# Nanobody replacements against glutamate–cysteine ligase

The target is glutamate–cysteine ligase from Eubacteriales.

Target sequence: MIEYENYGKLESLAELENAIEMGLDIEFLLYDTRYNISWRDNKPFICECPEGVAKFFDTSELLLQRYEVGDNPLKSLWGDMKILSM

Starting nanobody, numbered sequentially along the chain: QVQLQESGGGLVQAGSSLRLACAATGSTFRIKIMGWYRQAPGKQRGMVAIISSRGRTKYADSVKGRFTISRDNAKNTVYLQMNSLKPEDTATYYCHAMEFRVRGGEAIVVDYWGQGTQVTVSS

Structure prediction before any mutation:
């Protein structure tokens, strides 16, 4: 049985950074947890969906460097992200 | 599904200006980001300037203040105004578009590339 994947895959860290910087509203799975990256008041944020509190950063670079999932910065995990929407 | 056609390249002297255009045709309404990349012989293809459908922009450091990207959403066309050209700007310039779509229960990030247009800047 062949199942379709319900997610997109990024080709590089640069693609992720560009998507955030361009203001895309990104929804993704990482290790079975759902996340949303977007912008509010000209600051990027990430939250765990549906119950997480939004964490805001001054720049997309800081979001990627400082937001951690299981002791790893998000920037090191870009290849494991399963994109649901952007 | 999306075709990109570049125009506006050429041979110019240092200090001159050029304006590149990239027209996107086909099923273009899912395009999220468009932009320009360039590649000189022996070098990797690198970002020059990108623009979102909402008008946010990003530039490579080497072109800031000299190049301006703009977008005409009604025509699905992006432009790169290149001023104060230098010999190091010599490269093949490629139009790029990124779309995100959902089809048959599958989410897809798709990158499209033009064939490229040559810009040569002589001293």

All structures and outcomes here are computed predictions, not experimental measurements.

## The three CDR loops

Is R56D+G105N+D111E in the binder good or bad for binding? Bad, by prediction, so the starting design remains the incumbent, the best so far. Neither nanobody can be placed reliably on the target, so contacts cannot explain the difference.

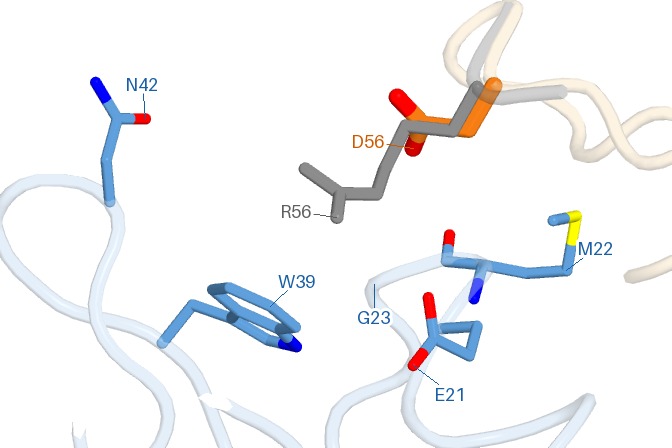
R56D near target E21, M22, W39 and N42, with the old side chain gray, the new one orange and target residues blue. Here and below, any dashes link polar atoms that lie close in one sampled model; the description keeps to bonds found in a majority of the models.

Does I50W+S52Y+R54T+F100M favour binding or disfavour it? The prediction is that it disfavours it. The design adds two large aromatics to CDR2, but still has no dependable binding position from which to judge their fit.

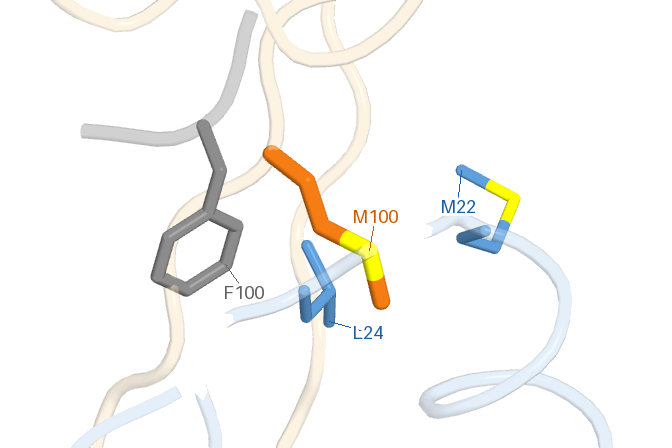
F100M, superimposed near target M22 and L24.

Would I regret ordering K32Q+I33Y+G105S+V109Q? Probably; predicted binding gets worse. These CDR1 and CDR3 replacements leave the docking uncertain and the cause unknown.

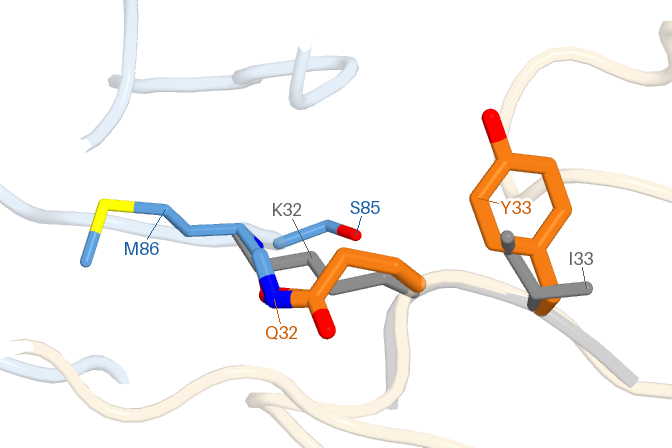
I33Y and K32Q, superimposed near target S85 and M86.

Good or bad for binding: K32F+I33F? Bad, as modelled. Two phenylalanines give CDR1 more hydrophobic surface, yet no well-defined complex emerges.

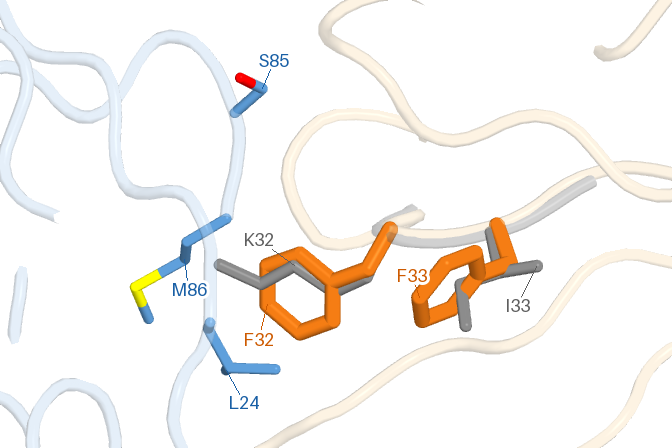
K32F and I33F, superimposed near target L24, S85 and M86.

## CDR3 and its CDR2 neighbours

Does M98L+A107L+V110I favour binding or disfavour it? It strongly favours predicted binding, and this design becomes the incumbent. The nanobody now has a credible position, with its L107 resting against target G8 and M86, while its L98 and I110 make no consistent contact. Leucine reaches farther than alanine and may fill the space beside the target's glycine, though the three replacements are not tested separately.

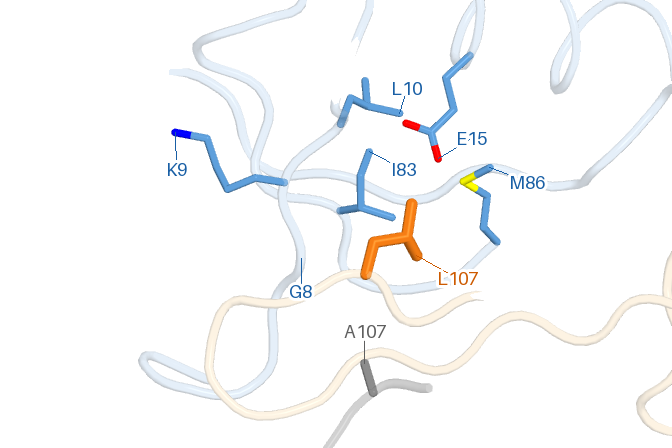
A107L, superimposed near target G8, K9, I83 and M86.

Is K58R+G105D+E106D something I'd regret ordering? Probably; computed binding gets far worse. In the incumbent, G105 and E106 form main-chain hydrogen bonds with the backbone of target Y7, and binder K58 grazes target N18 and M22. The new design has no reliable placement. Aspartate may disturb a backbone pairing that flexible glycine allows, but the other replacements could also be responsible.

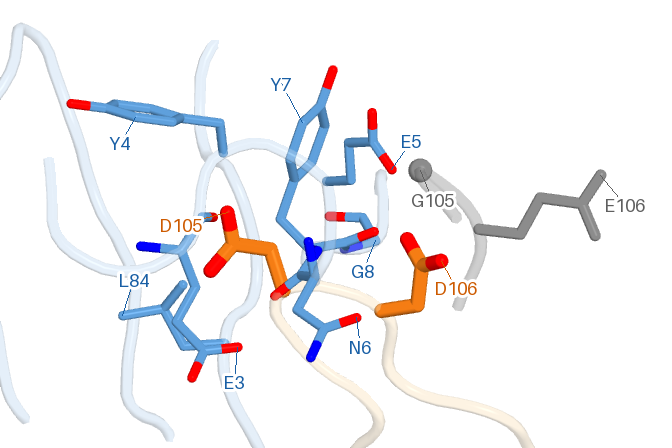
G105D and E106D, superimposed near target E5, N6, Y7 and G8.

Good or bad for binding: V102I+G104D+E106V+I110V? Bad, in the prediction. Binder I102 still lies against target N6 and Y7, exchanging target I83 for G8 and L84. Binder V106 loses the backbone bond to target Y7, D104 loses glycine's light contacts, and position 110 still makes no lasting contact.

In CDR2, S52 and R54 lose their hydrogen bonds to the backbone of target M22 and G23, respectively. New packing on target G23 and L24 apparently does not make up for the missing bonds.

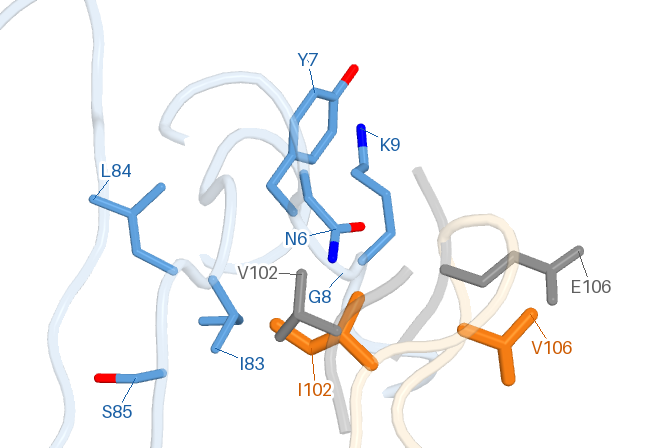
V102I and E106V near target N6, Y7, G8 and L84.

Does R54P+R56H+R103Y+L107M favour binding or disfavour it? It heavily disfavours modelled binding, and the docking becomes uncertain. The incumbent's R54 forms a salt bridge with target D25 and hydrogen bonds with target G23 and S38. Its R56 bonds to target E21 and N42 while lying against target M22 and W39.

Proline and histidine lack arginine's reach and dependable charge, which plausibly undoes this network. Binder R103 only brushes target E5, but changing L107 may also cost packing on target G8 and M86.

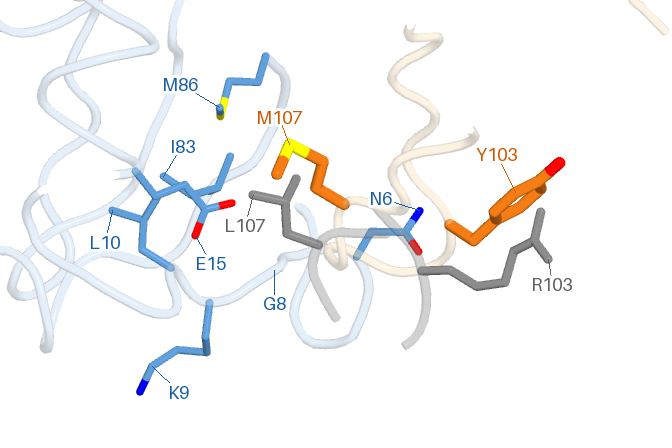
L107M and R103Y, superimposed near target N6, G8 and M86.

## Around the target's acidic residues and M22

Would I regret ordering R54K+V109R? No, it improves predicted binding, and the design becomes the incumbent. Where binder V109 only skims target E15, R109 forms salt bridges with target E11 and E15 and a hydrogen bond to the backbone of target K9. Binder K54 keeps the salt bridge to target D25 but gives up arginine's other contacts.

Elsewhere, binder K58 gains a salt bridge to target E21, and binder F100 leaves target L24. A long cation reaching two glutamates is the likeliest source of the gain, although V109R is not isolated.

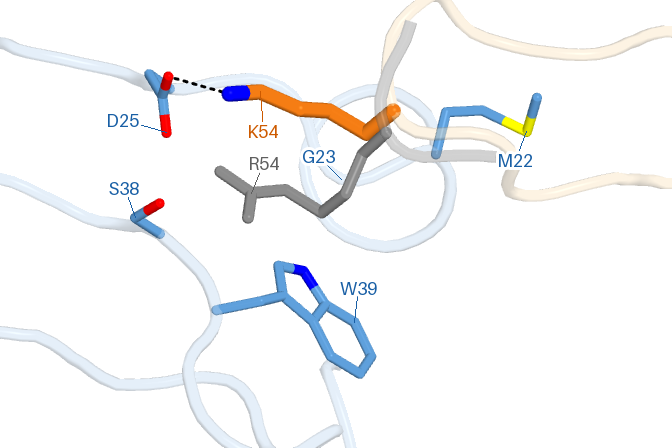
R54K near target G23, D25 and S38.

Good or bad for binding: I50V+G104D? Neither, as computed, so the incumbent stays. The smaller V50 still reaches target M22, while D104 loses glycine's backbone hydrogen bond to target N6. Binder F100 regains target L24, and binder K58 loses its salt bridge to target E21. These changes may roughly cancel.

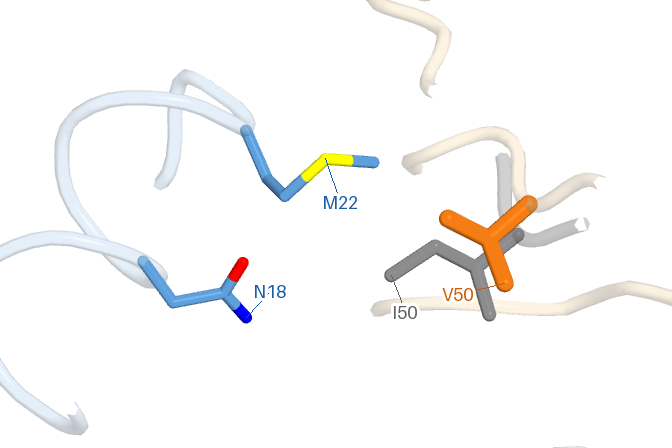
I50V near target N18 and M22.

Does S52P+G104D+G105I favour binding or disfavour it? It sharply disfavours predicted binding. Proline lacks the hydroxyl with which binder S52 bonds to the backbone of target M22, and it sits against target G23 instead. D104 again loses the bond to target N6, although I105 keeps the backbone pairing with target Y7 and adds one with target K9.

The nanobody shifts, costing its R56 and K58 their hydrogen bonds to target E21 and N18. Extra packing by binder L98 and F100 seems a poor exchange for the CDR2 bonds.

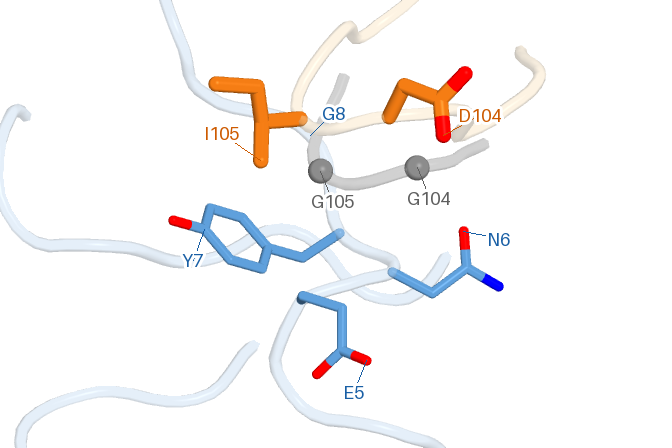
G105I and G104D near target E5, N6, Y7 and G8.

Is K58E+L107R an order I'd regret? Probably; binding is expected to be far worse, with no trustworthy complex. The incumbent's K58 bonds to target N18 and pairs with target E21, so glutamate there could turn attraction into repulsion. L107R meanwhile puts a charge where leucine nestles against target G8. Either replacement, or both, could account for the loss.

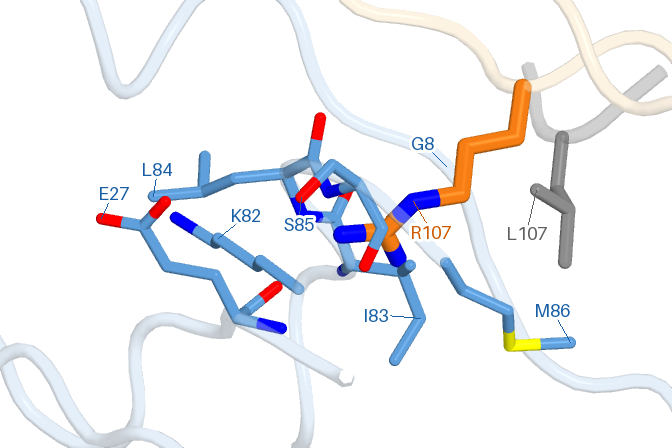
L107R, superimposed near target G8, I83 and M86.

## Around target M22, G23 and L24

Good or bad for binding: K32Q+S52N? Bad, by prediction. Binder Q32 touches target L24 as lysine does, but N52 bonds to the backbone of target G23 instead of M22. As in the S52P design, binder R56 and K58 lose hydrogen bonds to target E21 and N18 while binder L98 and F100 gain packing. The repetition suggests that serine holds CDR2 in register.

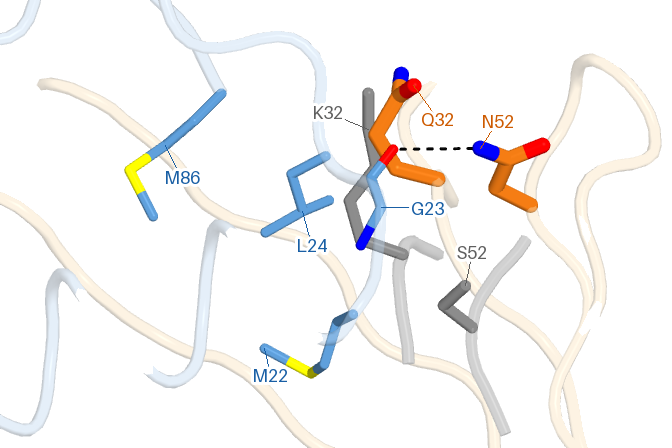
K32Q and S52N near target M22, G23, L24 and M86.

Does S52D+R103L favour binding or disfavour it? It greatly disfavours computed binding, leaving no clear docking position. The incumbent's R103 has only a glancing contact with target N6, so suspicion falls on S52D. A charged aspartate cannot donate serine's hydrogen bond to the backbone of target M22.

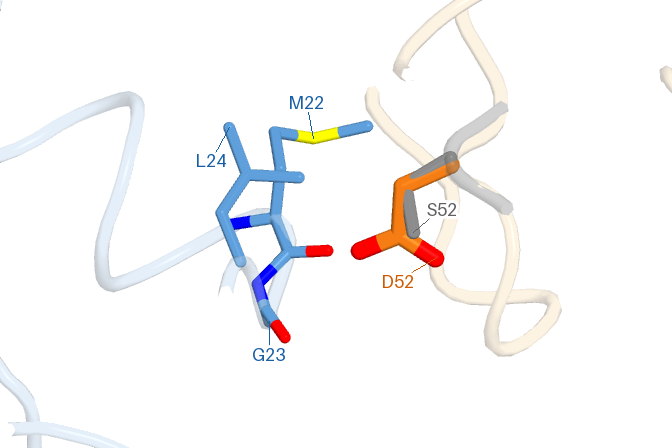
S52D, superimposed near target M22, G23 and L24.

Would I regret ordering I50V+S53N+E106V? Not really; predicted binding is about the same, and the incumbent stays. Binder V50 keeps its contact with target M22, and N53 just reaches target L24. Binder F100 again gains target L24 as K58 loses its salt bridge. This time V106 retains the bond to target Y7, so that backbone interaction does not require glutamate.

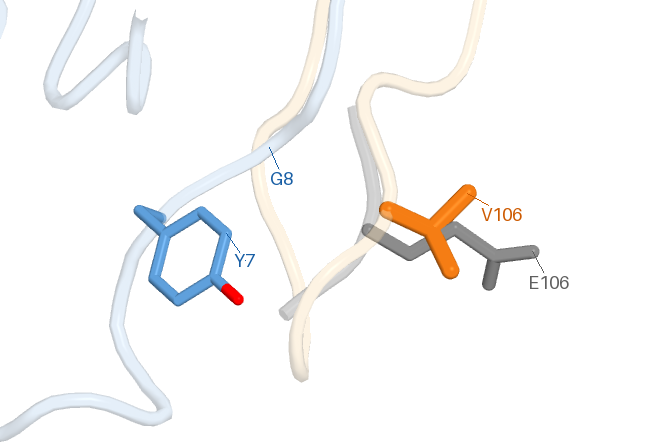
E106V near target Y7 and G8.

Good or bad for binding: K32W+S52V? Very bad, as modelled, and the nanobody has no settled placement. Valine cannot supply serine's hydroxyl bond to target M22, and tryptophan may be too bulky where binder K32 meets target L24. Every design that replaces S52 fares worse, though each also carries other replacements.

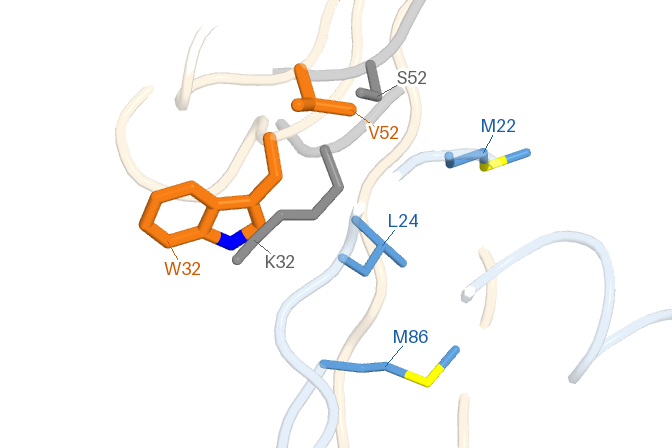
S52V and K32W near target M22, L24 and M86.

Does F29G+I50V+S53N+I108L favour binding or disfavour it? It favours predicted binding, and the design becomes the incumbent. Binder V50 stays against target M22, while N53 grazes target L24 and F100 gains packing there.

Those features also appear in the neutral I50V+S53N+E106V design, which points to F29G, I108L or keeping E106 as the difference. Binder positions 29 and 108 make no consistent target contact before or after, so the contacts do not explain the gain.

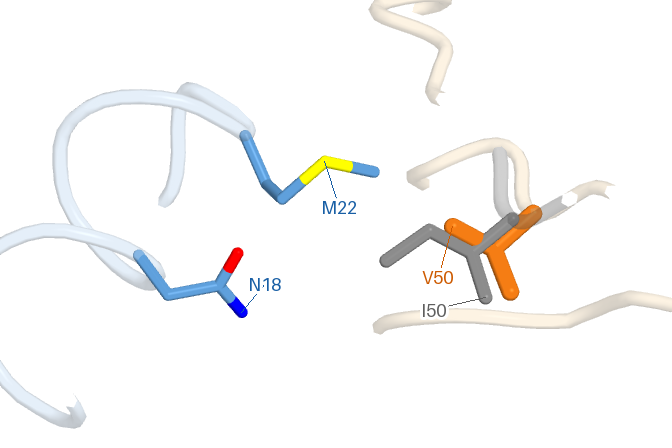
I50V near target N18 and M22.

## The whole interface

The best design carries F29G+I50V+S53N+R54K+M98L+A107L+I108L+V109R+V110I and is predicted to bind far better than the start.

Final sequence: QVQLQESGGGLVQAGSSLRLACAATGSTGRIKIMGWYRQAPGKQRGMVAVISNKGRTKYADSVKGRFTISRDNAKNTVYLQMNSLKPEDTATYYCHALEFRVRGGELLRIDYWGQGTQVTVSS

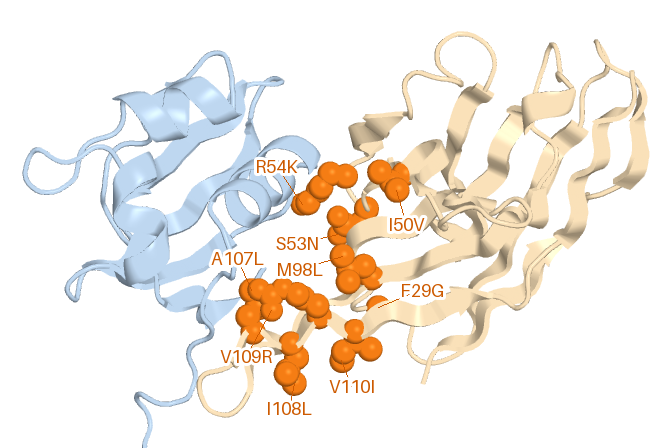
The final complex, with the target pale blue, the binder pale orange and side chains that differ from the start as orange spheres.

The predictions favour a binder that surrounds target M22, using aliphatic side chains at 33 and 50 and a small serine at 52 to bond to its backbone. They also favour long, positive side chains: lysine or arginine at 54 for target D25, R56 for target W39, N42 and the E21 backbone, K58 for target N18, and R109 for target E11 and E15.

In CDR3, they favour hydrophobic F100 against target L24 and M86, which binder K32 also touches, along with V102 against target N6 and Y7, and L107 against target G8, K9, I83 and M86. The binder backbone at 105 and 106 should stay paired with target Y7.

The predictions argue against replacing S52, removing CDR2's positive charges, putting a charge at 105 or 107, and adding bulky aromatics at 32 or 33. Each of these cautions is inferred from designs with several replacements.